# Designing a helical minibinder for a Lentisphaerota thioredoxin family protein

How do you cover exposed aromatic rings when they lie among arginines and loop backbone? Rings favor nonpolar company, while charges and backbone groups need water or polar partners. That was the problem at this site on a thioredoxin family protein from a Lentisphaerota bacterium.

Target sequence: MSGLVHGMKWCAAVVLLTASLGAAESAGWITNFEEAKKIAAEKKLPILMDFSGSDWCIWCQRLDSEVFAQKAFQDYAKDNLVLFLADFPMRAKQPDALKNQNRQLQSIYRVSGYPTVILVSAQGDELARTGYVRGGADAYVEHLKGLLSGRKSNAAGR

Starting binder, 83 residues: QNHLTKEEQIEEIKKELEDNKEKQEMMVNQYIKQRKGAIEALKQGDLEELKQRLLAGENILKQMKDLQKDFLEILKKGQEVLQ

Computed backbone of the complex, before any changes:
């Protein structure tokens, strides 16, 4: 049995499902944190956690439109980040399991405002945090690179 | 609408009240963040940032007002169930 034929069927099904949902979330954002950690460990990549208020938070919406929806960010993220969304909507419904996960993560990482963007290791250890930064997608990618390449030794000094 | 007991309806209402309370707390925290950001923008003379912070603060105040109205409407549902 050819792995190519099997892989093509799998990829096509995933693409069709994401396209048919029409959700506010960009393709490639994971909402299950245990899944995000598993993928990050397999790829040896950090996780970008976006704590967001998708249907009410003006600064979150600006971050999405000015950065996350832009090609420059998406190109960088494809090979350098696992993208995780913790959404706290005002109107949109969420399954109880998703809502409970996001509350727990908010408590663990001590998130008190939106947006909060946290870079974590595949094990969930916090590497850096940031928020909305003016300057657009190219500047934001350079900002993230700086946070990930920084000489601060907090994570290393564990 | 469904064949829920009075007790089951009250329990659903309690969940709605708790959800609304959590949203109100979230809005308060976000409002404080906008106010702090506005004060900092004023100190730096950053007019565009100040304008955006003021608009964000006004939006949050509108959300908070709507949440308070929703809270009362949820309580009115509880009153109707107890009738």
């Amino acid at each position: 049995m050819s792995g190519l034929v099997h892989g093509m069927k799998w990829c096509a099904a995933v693409v069709l499902l994401t396209a048919s949902l029409g959700a506010a979330e960009s393709a490639g954002w994971i909402t299950n944190f245990e899944e995000a950690k598993k993928i990050a460990a397999e790829k040896k990549l950090p996780i970008l956690m976006d704590f967001s208020g998708s249907d009410w938070c003006i600064w979150c919406q600006r971050l999405d439109s000015e950065v996350f929806a832009q090609k420059a960010f998406q190109d960088y993220a494809k090979d350098n980040l696992v993208l995780f969304l913790a959404d706290f909507p005002m109107r949109a419904k969420q399954p109880d399991a998703l809502k409970n996960q996001n509350r727990q993560l908010q408590s663990i990482y001590r998130v008190s405002g939106y947006p909060t963007v946290i870079l974590v290791s595949a094990q969930g250890d916090e590497l850096a945090r940031t928020g909305y930064v003016r300057g657009g997608a190219d500047a934001y990618v350079e900002h993230l690179k700086g946070l990930l390449s920084g000489r601060k030794s907090n994570a290393a000094g564990r | 609408q469904n064949h829920l007991t009075k007790e089951e309806q009250i329990e659903e209402i309690k969940k709605e009240l708790e959800d609304n309370k959590e949203k109100q707390e979230m809005m308060v925290n976000q409002y404080i963040k906008q106010r702090k950001g506005a004060i900092e923008a004023l100190k730096q003379g950053d007019l565009e940032e100040l304008k955006q912070r003021l608009l964000a603060g006004e939006n949050i105040l509108k959300q908070m007002k709507d949440l308070q109205k929703d809270f009362l409407e949820i309580l009115k549902k509880g009153q109707e169930v107890l009738q």

All structures and effects described here were computed, and none has experimental confirmation.

The binder initially laid helix 1 across the target's Trp56, Met90 and Tyr114, and helix 2 against its Ile58 and Trp59. Each round changed the template, meaning the best design up to that point.

## Round 1: p.Leu55His

With p.Leu55His, predicted binding was essentially unchanged. The binder's Leu55, on helix 2, had only grazed the target's Ile58. Histidine packed against it, and binder Asp66 gained a salt bridge to target Arg91, but these additions brought no clear benefit. The template kept leucine.

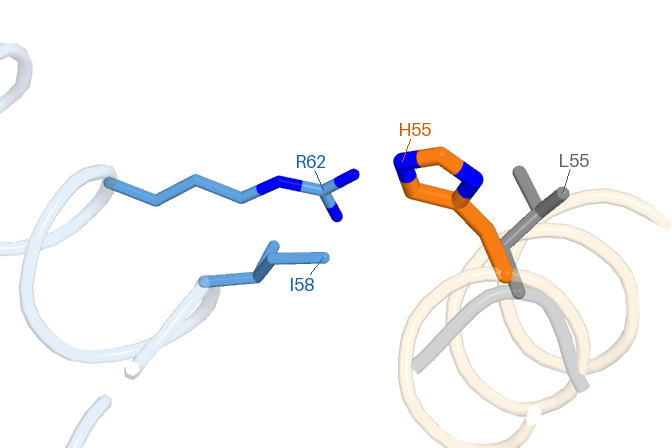
The p.Leu55His substitution beside target Ile58 and Arg62, with the old side chain gray, the new one orange and target residues blue. These views use one predicted model apiece and draw its polar contacts as dashes; the text goes by what most predictions agree on, which may be fewer bonds.

## Round 2: p.Met27Phe

The p.Met27Phe substitution was predicted to weaken binding. Both side chains reached from helix 1 to the target's Trp56 and Met90, and binder Gln63 gained contact with Met90. A rigid ring may have fitted less comfortably than flexible methionine, though the contacts did not explain the loss. Methionine stayed.

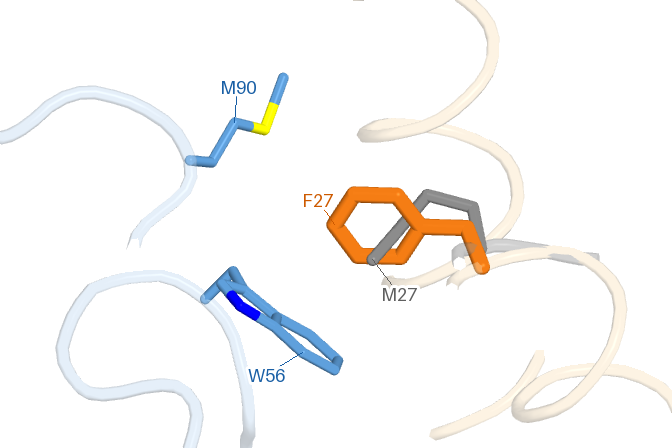
The p.Met27Phe substitution with target Trp56 and Met90.

## Round 3: p.Arg53Tyr

Computed binding went up with p.Arg53Tyr. On helix 2, tyrosine packed against the target's Trp59, as arginine had, and a salt bridge formed between binder Asp66 and target Arg91. That bridge had also appeared in round 1 without benefit, so the likelier explanation was a better aromatic partner for the indole, or less positive charge near the target's arginines. Tyr53 entered the template.

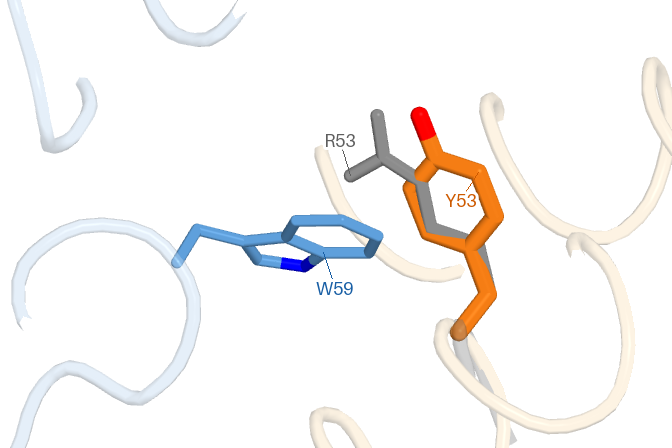
The p.Arg53Tyr substitution with target Trp59.

## Round 4: p.Lys33Arg/p.Gln52Trp

The p.Lys33Arg/p.Gln52Trp variant was expected to be a stronger binder. On helix 1, Lys33 had only brushed the target. Arginine packed against target Gly113 and Tyr114 and hydrogen bonded to Thr116 and the backbone of Gly113 and Pro115.

On helix 2, Trp52 gave up glutamine's hydrogen bond to target Arg62 but covered Ile58 as well as Trp59 and Arg62. A broad indole can lie against both hydrocarbon and guanidinium groups. Binder Glu49 also gained a salt bridge to Arg62, while the Asp66 bridge disappeared. Both substitutions were kept, with their separate contributions unresolved.

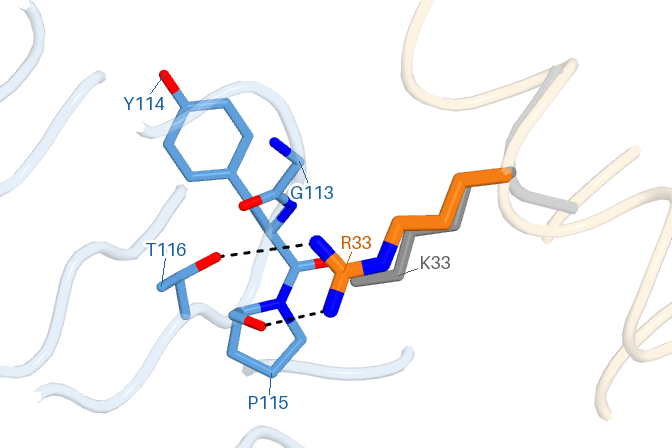
The p.Lys33Arg substitution with target Gly113, Tyr114, Pro115 and Thr116.

## Round 5: p.Asn59Lys

Introducing p.Asn59Lys was predicted to destabilize the complex. The binder's Asn59, on helix 2, had packed against target Ile58 and hydrogen bonded to the backbone of target Trp56. Lysine retained only the packing. A short, neutral amide plausibly suited this spot better than a long cation, and asparagine was retained.

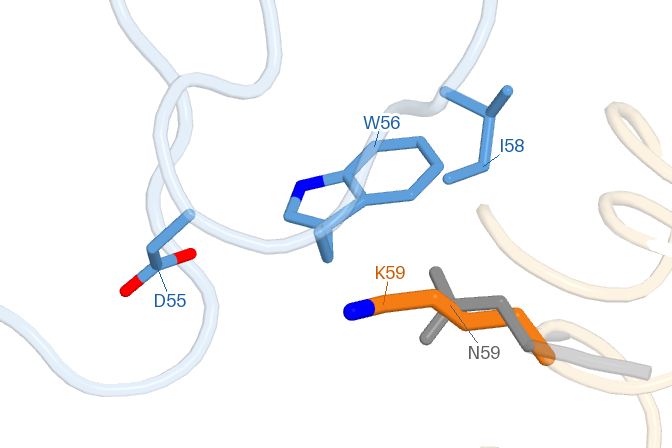
The p.Asn59Lys substitution with target Asp55, Trp56 and Ile58.

## Round 6: p.Met26Gln/p.Ala56Leu

Predicted binding was reduced by p.Met26Gln/p.Ala56Leu. Gln26, on helix 1, kept methionine's contacts with target Trp56 and Tyr114 and added Met90, but put a polar amide against aromatic rings. Leu56, on helix 2, met target Ile58 and Trp59 as alanine had, with more bulk. Binder Gln30 lost its hold on Tyr114, and Arg33 its bond to Gly113. Polarity or crowding could have been responsible, and neither substitution was kept.

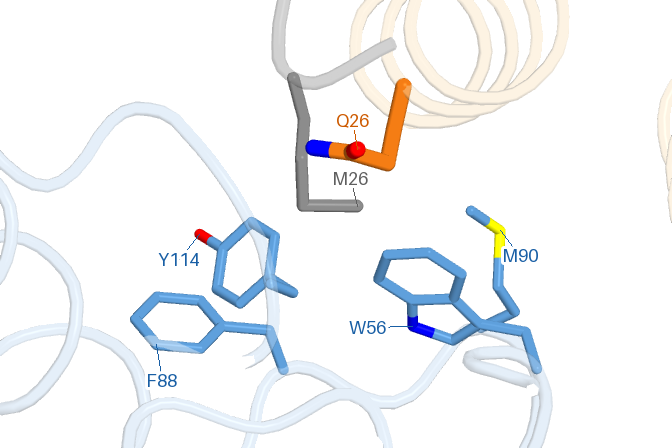
The p.Met26Gln substitution with target Trp56, Phe88, Met90 and Tyr114.

## Round 7: p.Glu22Asp

The p.Glu22Asp substitution left computed binding about level. Although shorter by a methylene, aspartate preserved the salt bridge from helix 1 to the target's Arg103, whose flexible side chain could presumably meet either acid. The template kept glutamate.

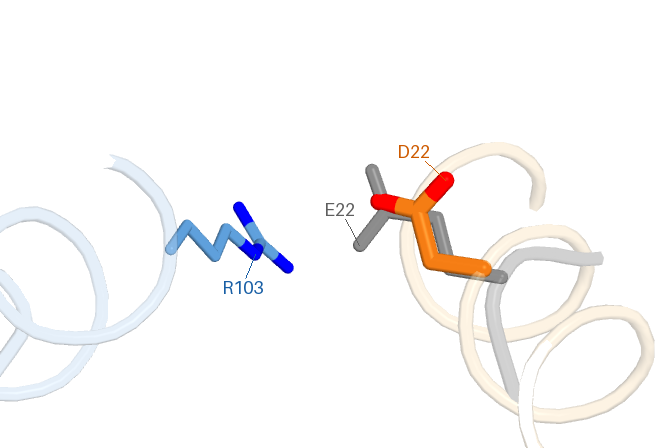
The p.Glu22Asp substitution with target Arg103.

## Round 8: p.Glu22Trp/p.Glu49Tyr

Together, p.Glu22Trp/p.Glu49Tyr were predicted to stabilize the complex. Trp22 traded the salt bridge with target Arg103 for packing against Phe88, Arg103 and Gln106. On helix 2, Tyr49 gave up bridges to target Arg62 and Arg134, packed against Trp59, Tyr132 and Arg134, and hydrogen bonded to the Arg134 backbone.

The binder's neighboring Glu48 took over the bridges to Arg62 and Arg134, and its Gln34 hydrogen bonded to Trp59. The pair may therefore have added buried surface while leaving those arginines paired. Both substitutions joined the template.

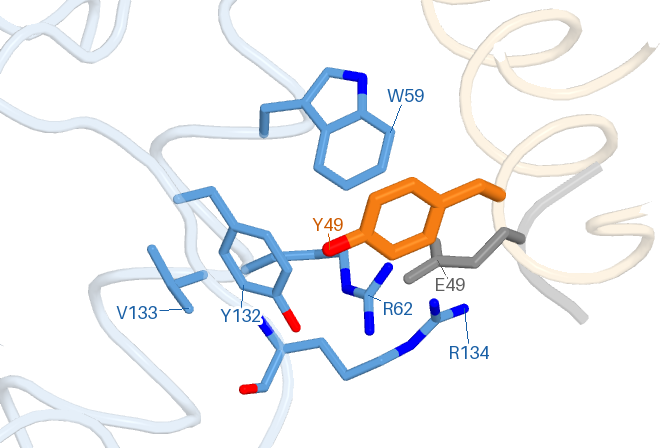
The p.Glu49Tyr substitution with target Trp59, Arg62, Tyr132, Val133 and Arg134.

## Round 9: p.Trp22Glu/p.Gln34Asn

Predicted binding barely moved with p.Trp22Glu/p.Gln34Asn. Restoring Glu22 exchanged tryptophan's packing for the earlier salt bridge to target Arg103. On helix 1, the shorter Asn34 lost glutamine's hydrogen bond to target Trp59. This hinted that Tyr49 had mattered more than Trp22 in round 8, although the accompanying substitution prevented a clean test. The template stood.

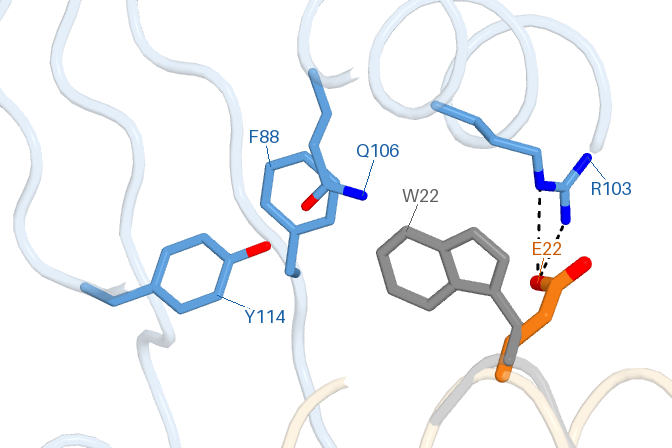
The p.Trp22Glu substitution with target Phe88, Arg103, Gln106 and Tyr114.

## Round 10: p.Arg33Gln

The p.Arg33Gln variant was expected to bind about as well as the template. Glutamine lost arginine's hydrogen bonds to target Gly113, Pro115 and Thr116, and merely skimmed Ser112 and Gly113. Hydrogen bonds compete with water, which may explain why an extensive network was worth so little. Arginine remained.

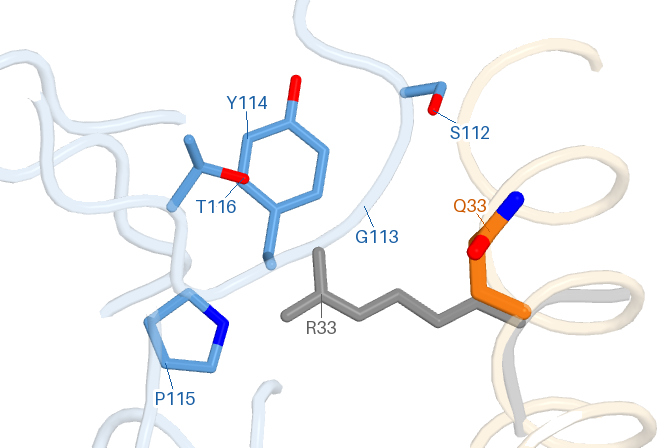
The p.Arg33Gln substitution with the target segment from Ser112 to Thr116.

## Round 11: p.Met27Phe/p.Gln63Arg

With p.Met27Phe/p.Gln63Arg, computed binding held roughly steady. Phe27 and, on helix 2, Arg63 both preserved packing against target Trp56 and Met90. Arginine added a hydrogen bond to the backbone of target Asp55, while binder Asn59 lost its bond to Trp56.

Arg63 or the newer template may have offset the earlier phenylalanine penalty. The result also suggested that losing the Asn59 bond was not the whole explanation for round 5. Neither substitution was adopted.

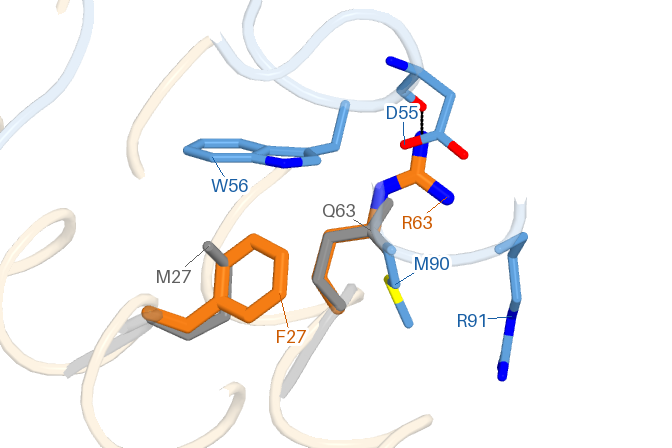
The p.Gln63Arg and p.Met27Phe substitutions with target Asp55, Trp56, Met90 and Arg91.

## Round 12: p.Gln63Leu

No clear change in predicted binding followed p.Gln63Leu. Leucine kept glutamine's contact with target Trp56 but lost Met90. Nearby, binder Leu55 replaced Ala56 against target Ile58. Greater hydrophobicity apparently offered no advantage here, and glutamine stayed.

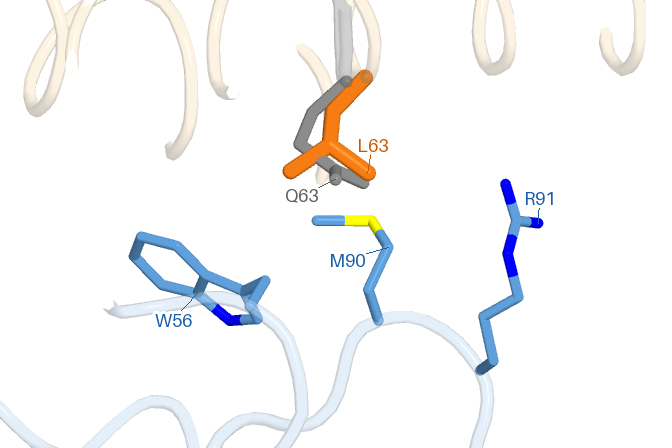
The p.Gln63Leu substitution with target Trp56, Met90 and Arg91.

## Round 13: p.Asn29Gln/p.Asp46Asn

The p.Asn29Gln/p.Asp46Asn pair left predicted binding essentially unchanged. Position 29, on helix 1, lost its faint contact with target Ser112, and neutralizing loop residue 46 removed a salt bridge to target Arg134. Binder Glu48 still paired with that arginine, perhaps making Asp46 redundant. Backbone hydrogen bonds from binder Lys23, Gln30 and Arg33 also disappeared, while Gln30 found a new one at Ser112. The template was retained.

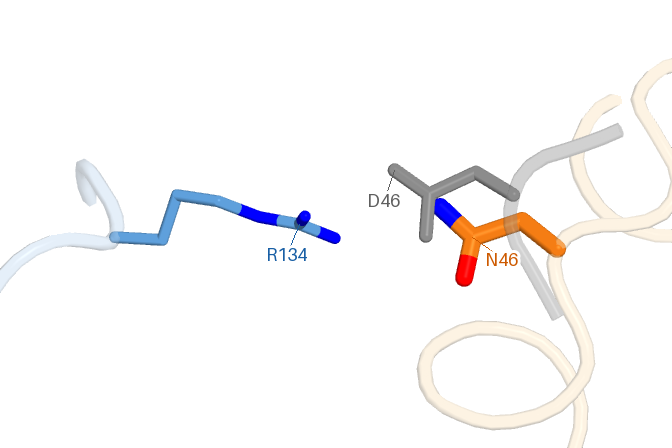
The p.Asp46Asn substitution with target Arg134.

## Round 14: p.Met26Tyr

Computed binding went down with p.Met26Tyr. Methionine had packed against target Trp56, Phe88 and Tyr114. Tyrosine exchanged Phe88 for Met90 and added a hydrogen bond to Tyr114, while binder Gln30 and Arg33 lost backbone bonds to Tyr114 and Gly113. Those same bonds had been expendable in round 13, so a poorer fit of the rigid, polar-tipped ring seemed the better explanation. Met26 was kept.

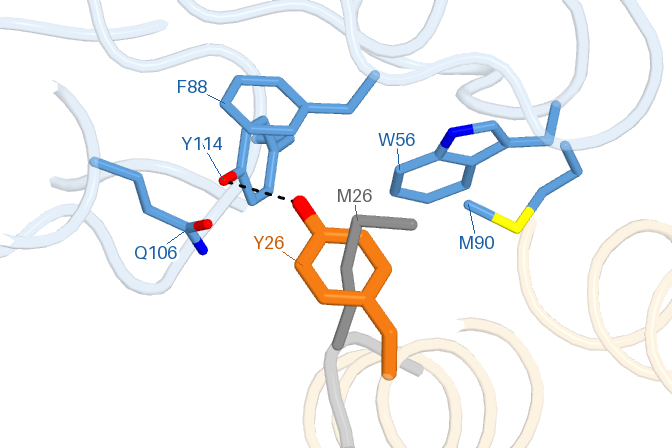
The p.Met26Tyr substitution with target Trp56, Phe88, Met90, Gln106 and Tyr114.

## Round 15: p.Gln34Arg/p.Ala56Met

The p.Gln34Arg/p.Ala56Met variant was expected to be a weaker binder. Arg34 hydrogen bonded to the backbone of target Tyr114 instead of to Trp59, and binder Arg33 lost its packing on Tyr114. Met56 lay against target Trp59, whereas alanine had touched Ile58. As in round 6, enlarging position 56 may have crowded the interface, but its effect was not isolated. Both substitutions were dropped.

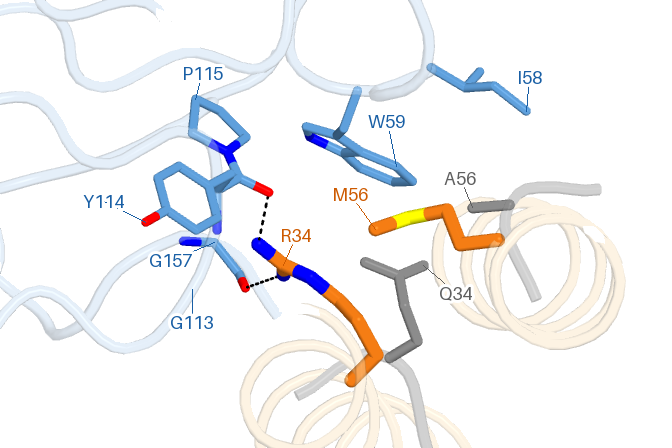
The p.Gln34Arg and p.Ala56Met substitutions with target Ile58, Trp59, Gly113, Tyr114, Pro115 and Gly157.

## Round 16: p.Lys23Val/p.Tyr53Glu

Combining p.Lys23Val/p.Tyr53Glu was predicted to weaken binding. Val23, on helix 1, still packed against target Met90 but could not make lysine's hydrogen bond to its backbone. Glu53 touched and hydrogen bonded to target Trp59, while binder Gln34 lost its bond there and Glu48 lost its bridges to target Arg62 and Arg134. Removing the aromatic ring was a plausible cause, given round 3, though valine may have contributed. Neither was carried forward.

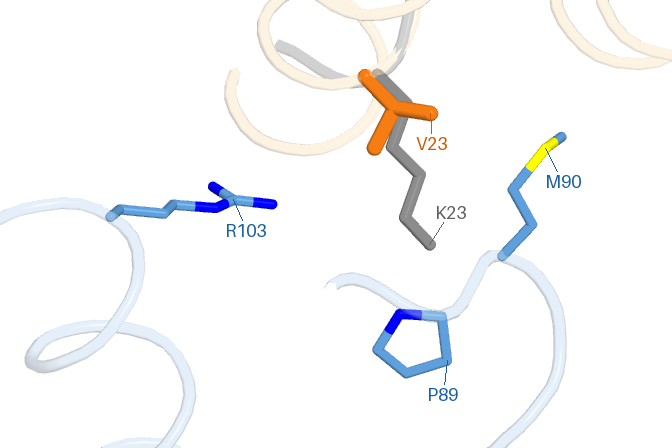
The p.Lys23Val substitution with target Pro89, Met90 and Arg103.

## Round 17: p.Arg33Asp

Predicted binding was about the same with p.Arg33Asp. Aspartate lost arginine's network along the target loop and only grazed Gly113. Tolerance of both glutamine and a reversed charge suggested that position 33 contributed little, pointing indirectly to Trp52 for the gain in round 4. The template kept arginine.

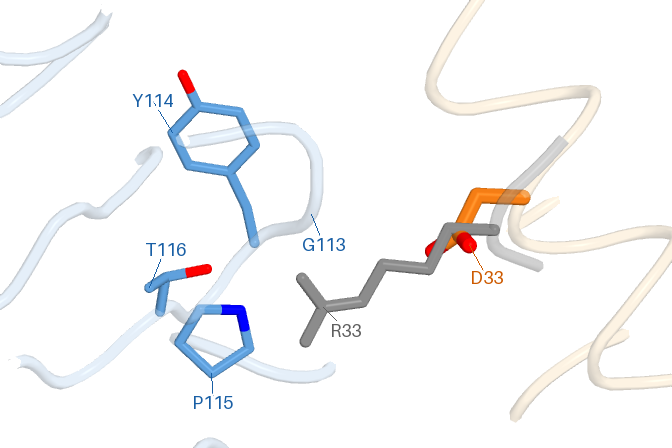
The p.Arg33Asp substitution with target Gly113, Tyr114, Pro115 and Thr116.

## Round 18: p.Met26Asp/p.Asp46Glu

The p.Met26Asp/p.Asp46Glu pair was predicted to destabilize the complex. Asp26 touched and hydrogen bonded to target Tyr114 but abandoned Trp56 and Phe88. Glu46 preserved the salt bridge to target Arg134. Suspicion thus fell mainly on position 26, where a carboxylate would be costly to strip of water among aromatic rings. Neither substitution was kept.

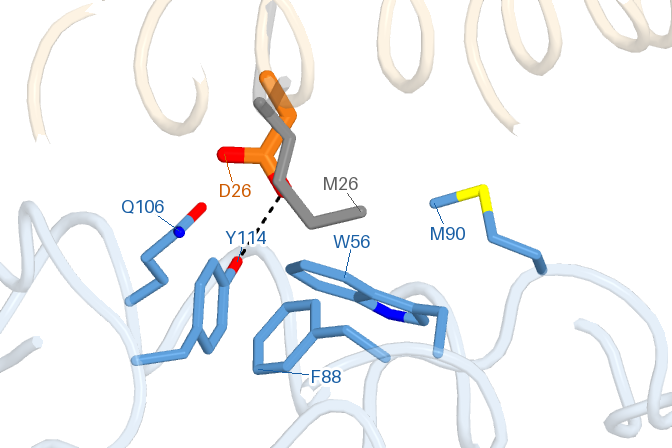
The p.Met26Asp substitution with target Trp56, Phe88, Met90, Gln106 and Tyr114.

## The resulting design

The best design was the template from round 8, carrying p.Glu22Trp/p.Lys33Arg/p.Glu49Tyr/p.Gln52Trp/p.Arg53Tyr. It was expected to be a far stronger binder than the starting design, and its interface was predicted with confidence.

Final sequence: QNHLTKEEQIEEIKKELEDNKWKQEMMVNQYIRQRKGAIEALKQGDLEYLKWYLLAGENILKQMKDLQKDFLEILKKGQEVLQ

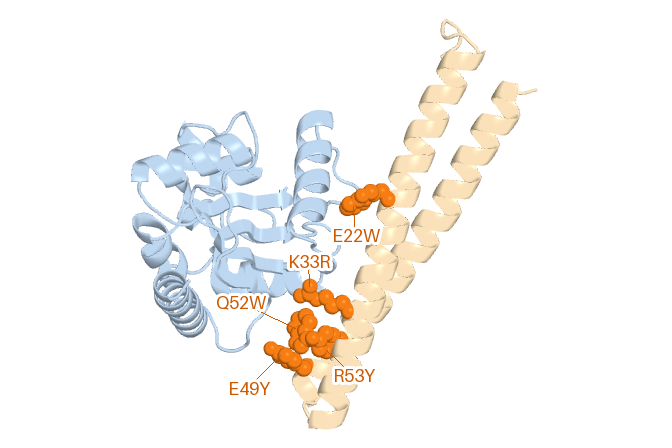
The final complex, with the target pale blue, the binder pale orange and side chains that differ from the start as orange spheres.

## What this target wants from a binder

The predictions favored aromatic side chains around the target's Trp59: binder Tyr49, Trp52 and Tyr53, with Glu48 alongside to pair with target Arg62 and Arg134. Only Tyr53 showed its benefit in isolation. Against target Trp56, Phe88 and Tyr114, they favored flexible, nonpolar Met26, as every variant replacing it reduced predicted binding. Methionine was also the safer choice at binder position 27, as were a short, neutral asparagine at 59 and, more tentatively, a small alanine at 56.

Binder positions 22, 29, 33, 46, 55 and 63 appeared tolerant of the alternatives tried. The predictions argued against lysine at 59 and a rigid ring at 26, and, from paired substitutions, against polar residues at 26, an acid at 53 and extra bulk at 56. Overall, they favored well-fitted cover for the target's aromatic rings over additional hydrogen bonds.